Student: The target is a tetratricopeptide repeat protein from Methanoregula, and the site is a face of helices with neighbouring loops. The binder is a nanobody, numbered sequentially along its chain.

Target: MEWIYAKGIPIEAQYLYRKALDYSQRGRDDEALKYLRQSVIIAPGYAKAFFEMGNCCARLGRFDEAREKYERATHIDPRVPAHA

Starting binder: QVQLVESGGGSVQAGGSLRLSCAASGKTLSSYVLGWFRQAPGKEREGVAALLPQVGFSYYADSVKGRFTVSLDNAKNTVYLQMNSLKPEDTALYYCAADSGGGYINLRPGEYDYWGQGTQVTVSA

This is the structural model for those sequences.
């Protein structure tokens, strides 16, 4: 399957990321994680999606998993937490 | 409510070390997002280091990676910034900050609710 990209990330992965953000803003982090997992399957280099998985996991009290996701995000893009 | 008081600032020669302390009263810091920020003369306040103690994850600005280490002593309710290999460009007023809200690690000053008064660090060439 050939993906359409914007800024080096497939558009479908970005859509799933944005859908996940909507769920997390409503306090539904478990549902947000479902979409973020799909997003990183399509785009394994999507550092922002891994960072948001870390945020969701931390809010759910899943601290070991949160650390893993944050570490993966910053490994992909060391600047991801600093971007405003 | 939490109150934050920084200490440990001072003057040091380039290549030297300092350890900043930020003692908290009112509430324990272990469930907060913790950050260190700095503001040099004529510049905007910038993030230096952040810690999410429950996750055990810390994050650093590129300019301080490998030189600075953030940590929390739960028993003393005190967050530290160990600053090694200091450079003149590290000269700034250093602030500690805490965020009870977002639950995510970041280096953005606008995301933090509680701030200390700051402690001056001056590094001479």
């Amino acid at each position: 399957m050939e993906w359409i990209y914007a800024k080096g990330i497939p558009i479908e992965a970005q859509y799933l990321y944005r859908k996940a953000l909507d769920y997390s803003q409503r306090g539904r982090d478990d549902e947000a994680l479902k979409y973020l997992r799909q997003s990183v399957i399509i785009a394994p280099g999507y550092a922002k999606a891994f960072f948001e998985m870390g945020n969701c996991c931390a809010r759910l009290g899943r601290f070991d998993e949160a650390r893993e996701k944050y570490e993966r995000a910053t490994h992909i893009d060391p600047r991801v937490p600093a971007h405003a | 409510q939490v109150q934050l008081v920084e200490s440990g600032g001072g003057s040091v020669q380039a290549g030297g070390s300092l350890r900043l302390s930020c003692a908290a009263s009112g509430k324990t810091l272990s469930s907060y997002v913790l950050g260190w920020f700095r503001q040099a003369p004529g510049k905007e306040r910038e993030g230096v280091a952040a810690l999410l103690p429950q996750v055990g994850f810390s994050y650093y600005a590129d300019s301080v990676k490998g030189r600075f280490t953030v940590s929390l002593d739960n028993a003393k309710n005190t967050v530290y910034l160990q600053m090694n290999s200091l450079k003149p460009e590290d000269t700034a007023l250093y602030y500690c900050a805490a965020d009870s809200g977002g639950g995510y690690i970041n280096l953005r000053p606008g995301e933090y609710d509680y701030w200390g008064q700051g402690t001056q660090v001056t590094v001479s060439a």

How do they fit together?

Tutor: The structures and binding effects are all predictions and may be mistaken. In the binder's CDR2 loop, L52, Q54, V55 and F57 cover the target helix from F63 to E71. Binder Y59 hydrogen-bonds to the backbone of target P78, and framework D62 forms a salt bridge with target R79. In CDR3, Y104 and I105 meet target F51.

Student: What happens to binding when the binder carries L52T+I105L?

Tutor: It probably deteriorates sharply, so the starting design remains the baseline. Binder L52 rests on target Y70 and I105 on target F51, but the variant has no reliable placement. Poorer packing against those rings is plausible, though neither change is tested alone.

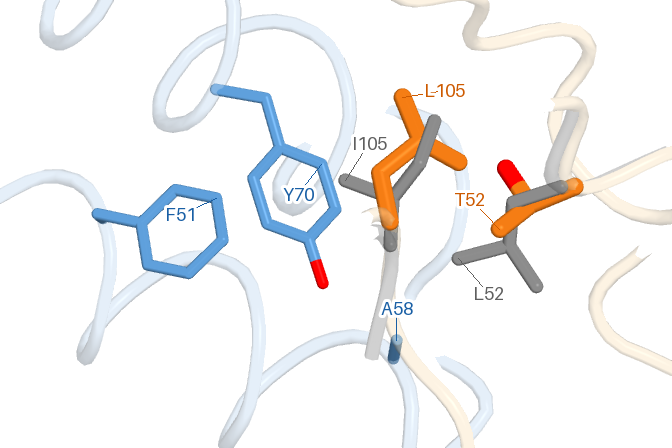
L52T+I105L overlaid on the earlier pose near target F51, A58 and Y70, with old side chains gray, new ones orange and target residues blue. Each close-up shows one of several predicted models, with close polar atoms joined by dashes; only those that persist from model to model count as bonds in the text.

Student: Does V55F+Y59K+Y104W hurt binding?

Tutor: Yes, it is predicted to hurt badly, and no dependable pose emerges. In the baseline, V55 nestles among target A66, R67 and Y70, Y59 lies on target P81, and Y104 meets target F51 and N55. Phenylalanine may crowd the valine's niche, while lysine gives up a flat ring against proline.

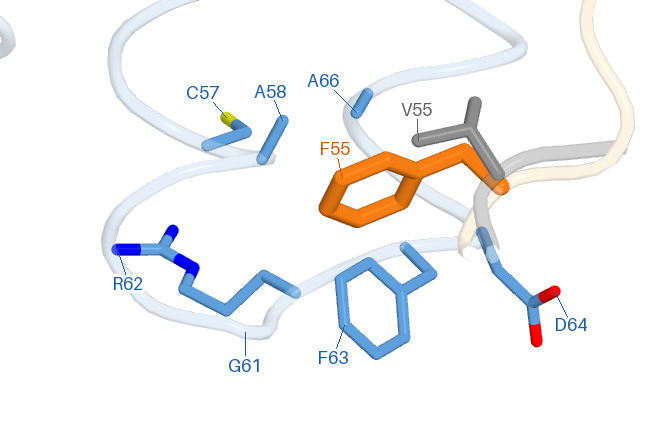
V55F overlaid on the earlier pose near target A58, F63 and A66.

Student: What does Q54K+D99S+G102R do to the strength of the complex?

Tutor: It is expected to strengthen it, and this becomes the baseline. K54 keeps the contact with target F63, and position 99 has no lasting contact either way. Where glycine only grazes target R59, R102 lies against it. Arginines can stack despite their like charges, which may help, but the three changes share the credit.

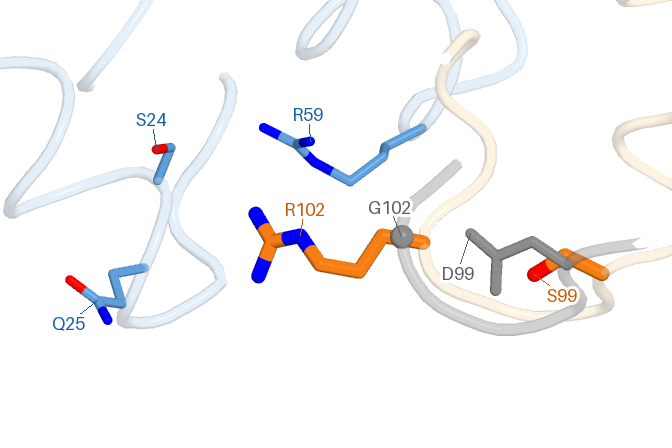
G102R+D99S with target S24, Q25 and R59.

Student: Does G103F+I105F+N106M show enhanced affinity over the baseline?

Tutor: Yes, predicted affinity is enhanced, and all three are kept. F103 reaches target N55, whereas glycine only brushes target A58. Position 105 moves from target F51 to H83 and A84. Position 106, previously unengaged, now meets target F51, Y70 and P81, with a backbone hydrogen bond to P81. Covering more nonpolar surface probably helps.

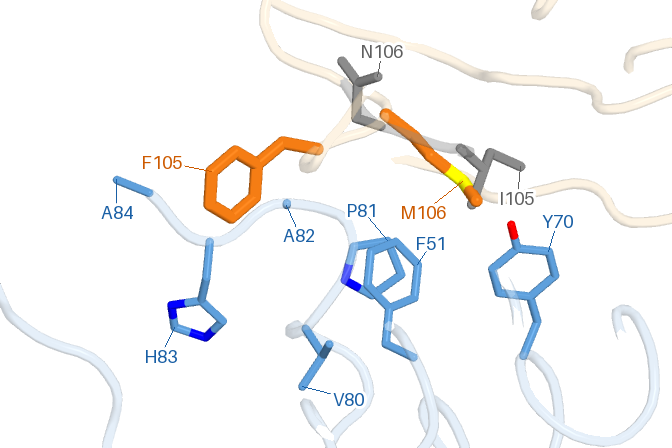
I105F+N106M near target F51, Y70, P81 and H83, with the old binder overlaid on the new pose.

Student: What happens to binding with Y59P+L107K+R108K?

Tutor: It probably falls steeply, so the baseline stays. P59 still touches target P81 but loses A82 and the hydrogen bond to P78, which proline cannot donate. Neither lysine holds a contact, whereas R108 rests on target A84. The grip on this end of the target seems to loosen.

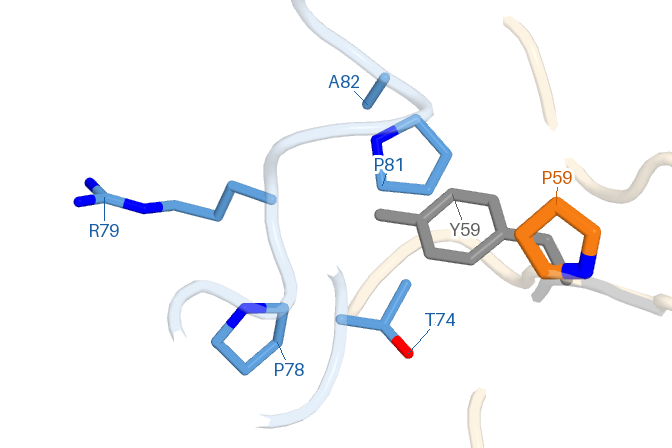
Y59P with target P78, P81 and A82.

Student: Does V55K+Y104I+M106D hurt binding?

Tutor: Yes, severely in the prediction, which cannot place the variant with confidence. Y104 has only glancing contacts to lose, but V55 sits by target A66 and Y70, and M106 by target F51 and P81. Burying charges in these largely nonpolar places is probably costly.

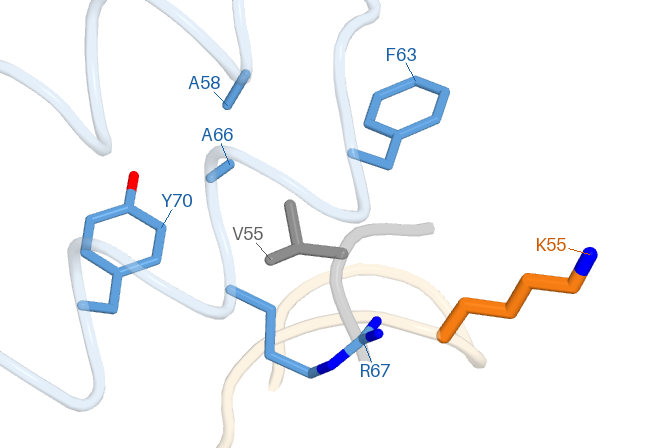
V55K overlaid on the earlier pose near target A66, R67 and Y70.

Student: What does V55N+F105W do to the complex?

Tutor: It is predicted to weaken it greatly, and the pose shifts. N55 leaves target A66, R67 and Y70 for F63 and a hydrogen bond to the A58 backbone. W105 reaches target F51, Y70 and P81, but binder Y59 loses its bond to target P78. The new packing apparently cannot compensate for displacing CDR2.

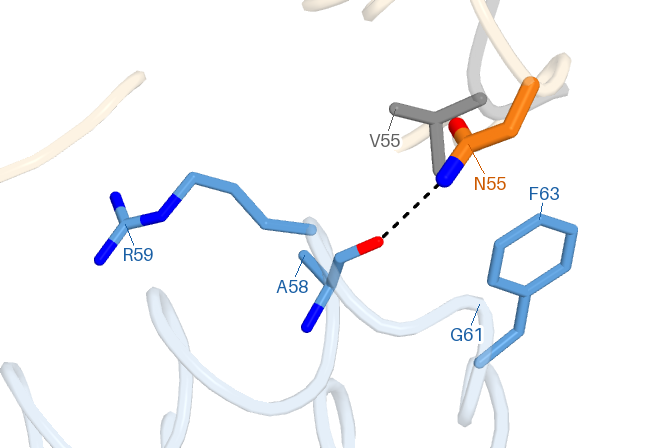
V55N near target A58 and F63, with the old binder overlaid on the new pose.

Student: Does Y59D+R102L+M106L enhance affinity?

Tutor: No, computed affinity is much diminished, with no trustworthy pose. In the baseline, Y59 and R102 bond to the target backbone at P78 and S24, while M106 covers target F51, Y70 and P81. Aspartate and leucine side chains cannot donate those bonds, which may contribute.

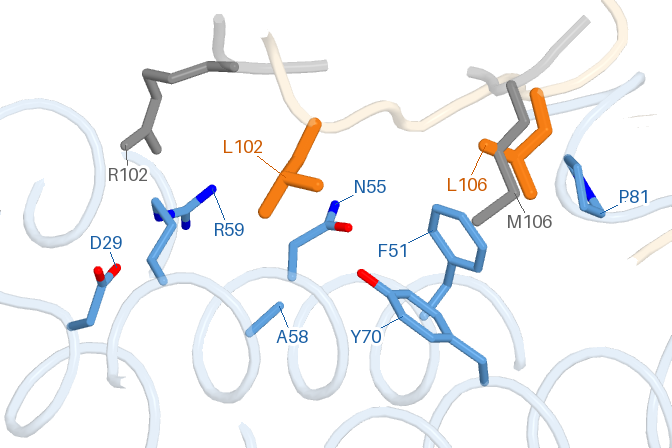
R102L+M106L with target F51, R59, Y70 and P81.

Student: What happens when the binder carries L52V+V55G+Y104R?

Tutor: Binding probably deteriorates a great deal, and the placement is uncertain. L52 and V55 both lean on target Y70, so shrinking them together may leave that ring poorly covered. Y104 only skims target Q25, F51 and E52, and what arginine does there is unclear.

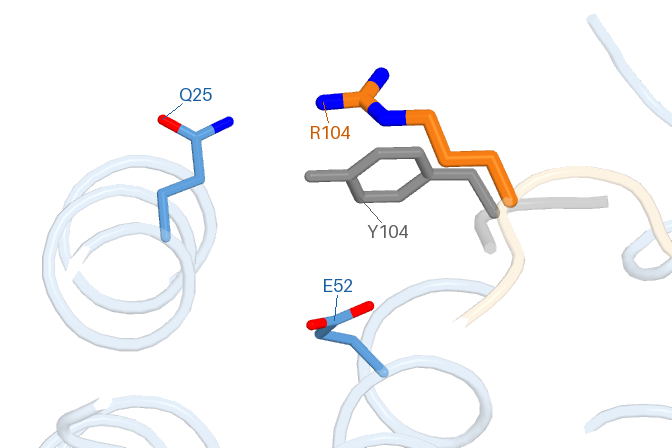
Y104R overlaid on the earlier pose near target Q25 and E52.

Student: Does K54R+Y59L+F103E hurt binding?

Tutor: Yes, a large loss is predicted. R54 keeps target F63, but L59 retains only target P81, and E103 loses the phenylalanine's contact with target N55. Binder F105 also leaves target H83 and A84, and M106 loses its backbone bond, so the damage looks widespread.

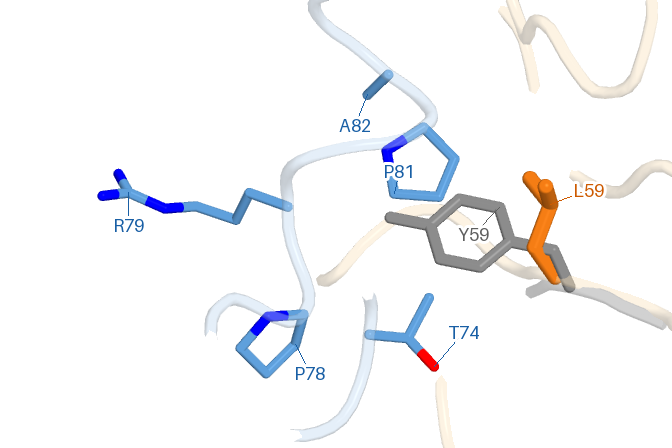
Y59L with target P78, P81 and A82.

Student: What does L52A+M106T do to the strength of the complex?

Tutor: It strengthens the modelled complex and becomes the baseline. A52 gives up target Y70, and T106 only brushes target P81 and A84, so their own contacts do not explain the gain. However, binder F103 gains target A58, while Y104 gains target N55 and a hydrogen bond to the A84 backbone. Smaller residues may let CDR3 settle differently.

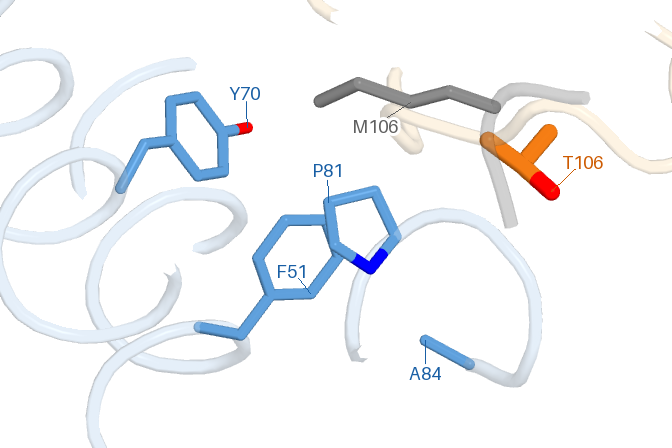
M106T with target F51, Y70, P81 and A84.

Student: Does Y59N+F103V+Y104I show enhanced affinity over that baseline?

Tutor: No, it is expected to be far lower. V103 keeps its backbone bond to target R59 but loses A58. N59 and I104 lack the tyrosines' bonds to target P78 and A84. These shorter side chains probably cannot span the same gaps.

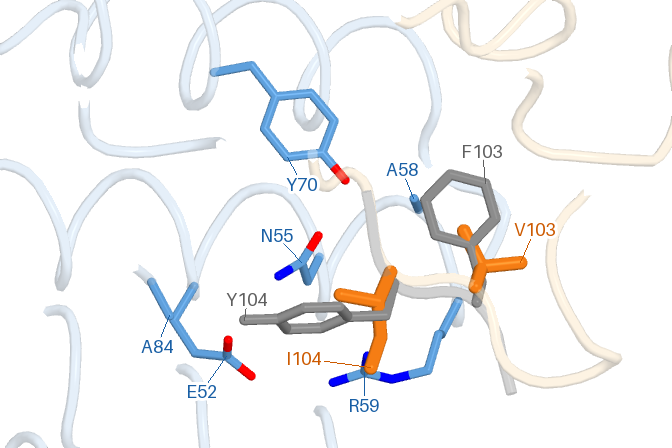
F103V+Y104I with target N55, A58, R59 and A84.

Student: What happens to binding with F57N+Y104K?

Tutor: It probably worsens markedly. N57 touches target R67 and Y70 instead of laying a ring across Y70 and E71. K104 loses the hydrogen bond to target A84, and binder F105 leaves target P81. Lost aromatic packing is a possible cause, though this step cannot separate the changes.

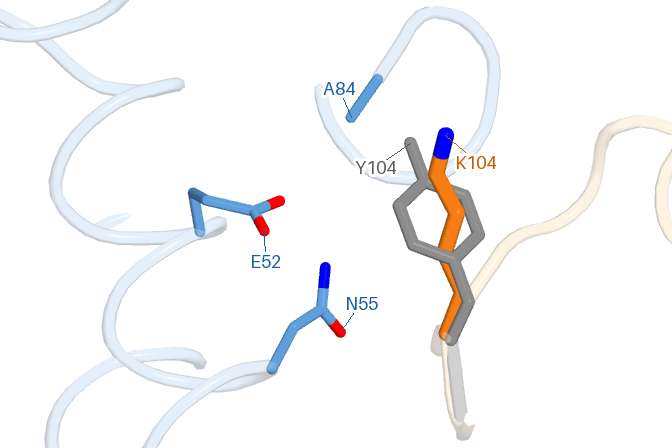
Y104K with target E52, N55 and A84.

Student: Does K54L+F57L+R102P hurt binding?

Tutor: Yes, predicted binding suffers heavily. L54 still meets target F63, and L57 trades target E71 for R67 while keeping Y70. P102 loses the hydrogen bonds to target S24 and scarcely reaches R59. Proline may also constrain CDR3, where F105 comes away from target F51 and P81.

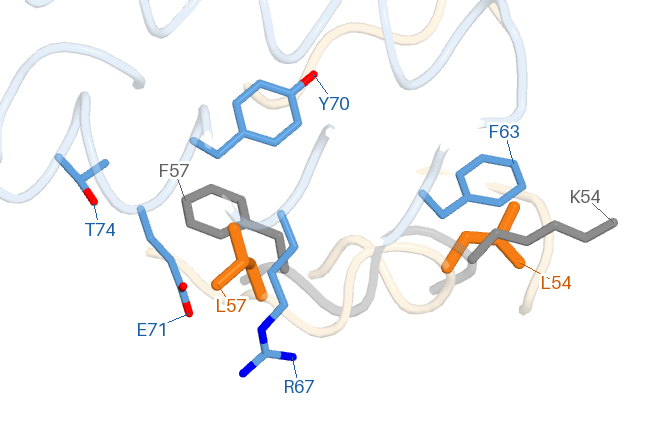
F57L+K54L with target F63, R67, Y70 and E71.

Student: What does K54I+F57W do to the complex?

Tutor: It is computed to weaken it substantially. I54 keeps target F63, and W57 spreads over target F51, R67, Y70 and T74. Meanwhile, binder V55 loses target A66 and F105 loses target P81. The larger ring may make its contacts at its neighbours' expense.

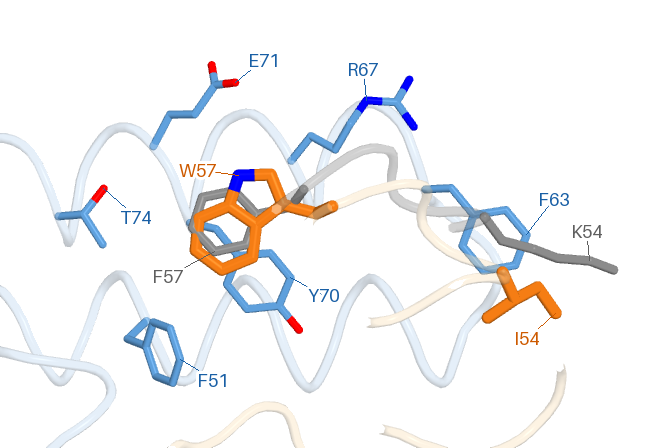
F57W+K54I with target F51, F63, Y70 and T74.

Student: Does F57Y+Y59W+Y104K enhance affinity?

Tutor: No, predicted affinity is comparable, and the baseline stays. Y57 keeps target Y70 and E71, adding R67 and a hydrogen bond to T74. W59 preserves the bond to target P78 and the contact with P81. K104 again makes only faint contact, so either Y104 is dispensable or the new rings offset its loss.

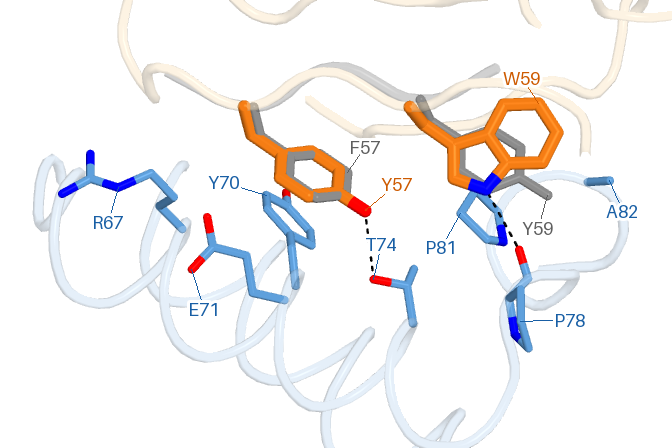
F57Y+Y59W with target Y70, T74, P78 and P81.

Student: What happens when the binder carries V55D+L107G+R108Y?

Tutor: Binding probably drops sharply, and no convincing pose appears. Aspartate puts a charge where valine fits against target A66, R67 and Y70. L107 has only light contacts to lose, but replacing R108 risks its hydrogen bond to the target's A84 backbone.

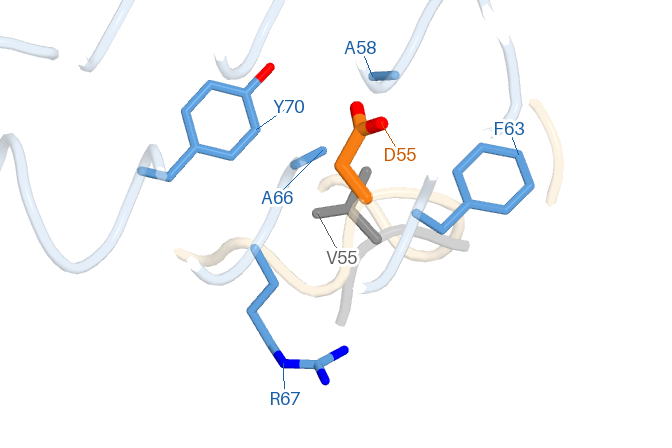
V55D overlaid on the earlier pose near target A66, R67 and Y70.

Student: Does R102K+F103W hurt binding?

Tutor: Yes, the expected loss is large. K102 makes a backbone bond to target R59 but lacks arginine's bonds to S24. W103 touches target R59 while losing its backbone bond there and the contact with A58. Preserving charge and aromatic character seems insufficient without the same shapes.

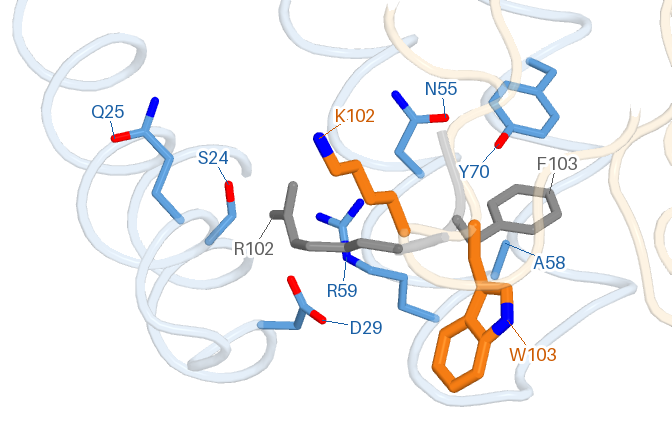
R102K+F103W with target S24, A58 and R59.

Student: What does F57L+Y104F do to the strength of the complex?

Tutor: It greatly weakens the predicted complex. L57 still touches target Y70 and E71. Lacking the hydroxyl, F104 loses the bond to target A84 and moves to Y70, with a backbone bond to N55. Binder F103 and F105 lose their own backbone bonds, suggesting that CDR3 rearranges.

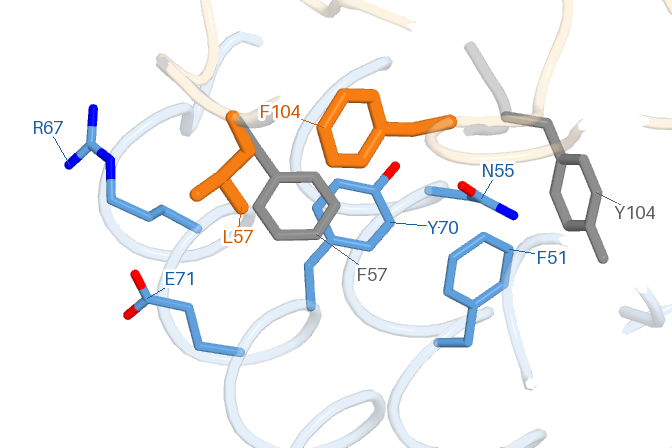
Y104F+F57L near target N55, Y70 and E71, with the old binder overlaid on the new pose.

Student: Which design is best overall?

Tutor: The one combining Q54K+D99S+G102R, G103F+I105F+N106M and L52A+M106T, which leaves threonine at 106. It is predicted to bind far better than the start, with a confidently modelled interface.

Final binder: QVQLVESGGGSVQAGGSLRLSCAASGKTLSSYVLGWFRQAPGKEREGVAALAPKVGFSYYADSVKGRFTVSLDNAKNTVYLQMNSLKPEDTALYYCAASSGRFYFTLRPGEYDYWGQGTQVTVSA

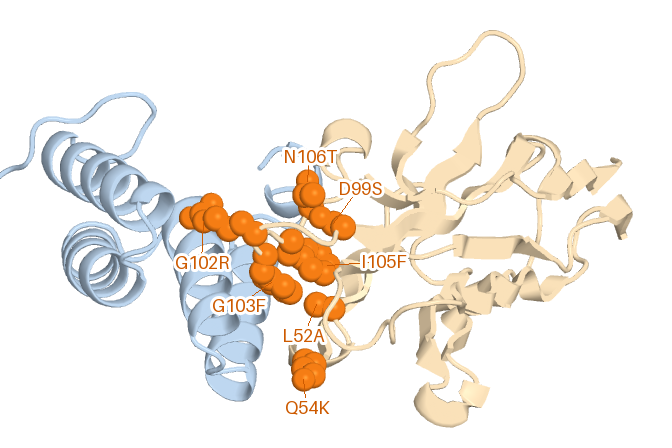
The final complex, with the target pale blue, the binder pale orange and side chains that differ from the start as orange spheres.

Student: So what does this target want from a binder?

Tutor: In CDR2, the predictions favor compact, nonpolar V55 against target A66, R67 and Y70, and phenylalanine or perhaps tyrosine at 57 across target Y70 and E71. Position 59 suits a ring that covers target P81 and donates a hydrogen bond to P78, as tyrosine and tryptophan can. K54 on target F63 and the D62 salt bridge to target R79 flank these contacts.

In CDR3, they favor R102 reaching target S24 and R59, followed by three aromatics: F103 on target A58 and R59, Y104 on target N55 and A84, and F105 on target F51, Y70 and P81. R108 adds a bond to the target's A84 backbone, and small residues are favored together at binder positions 52 and 106.

Because the changes always come in groups, each preference is an inference. The predictions argue against charge, polarity, bulk or glycine at 55, against removing the rings at 57 and 59, and against swapping R102 and F103 even for close chemical relatives.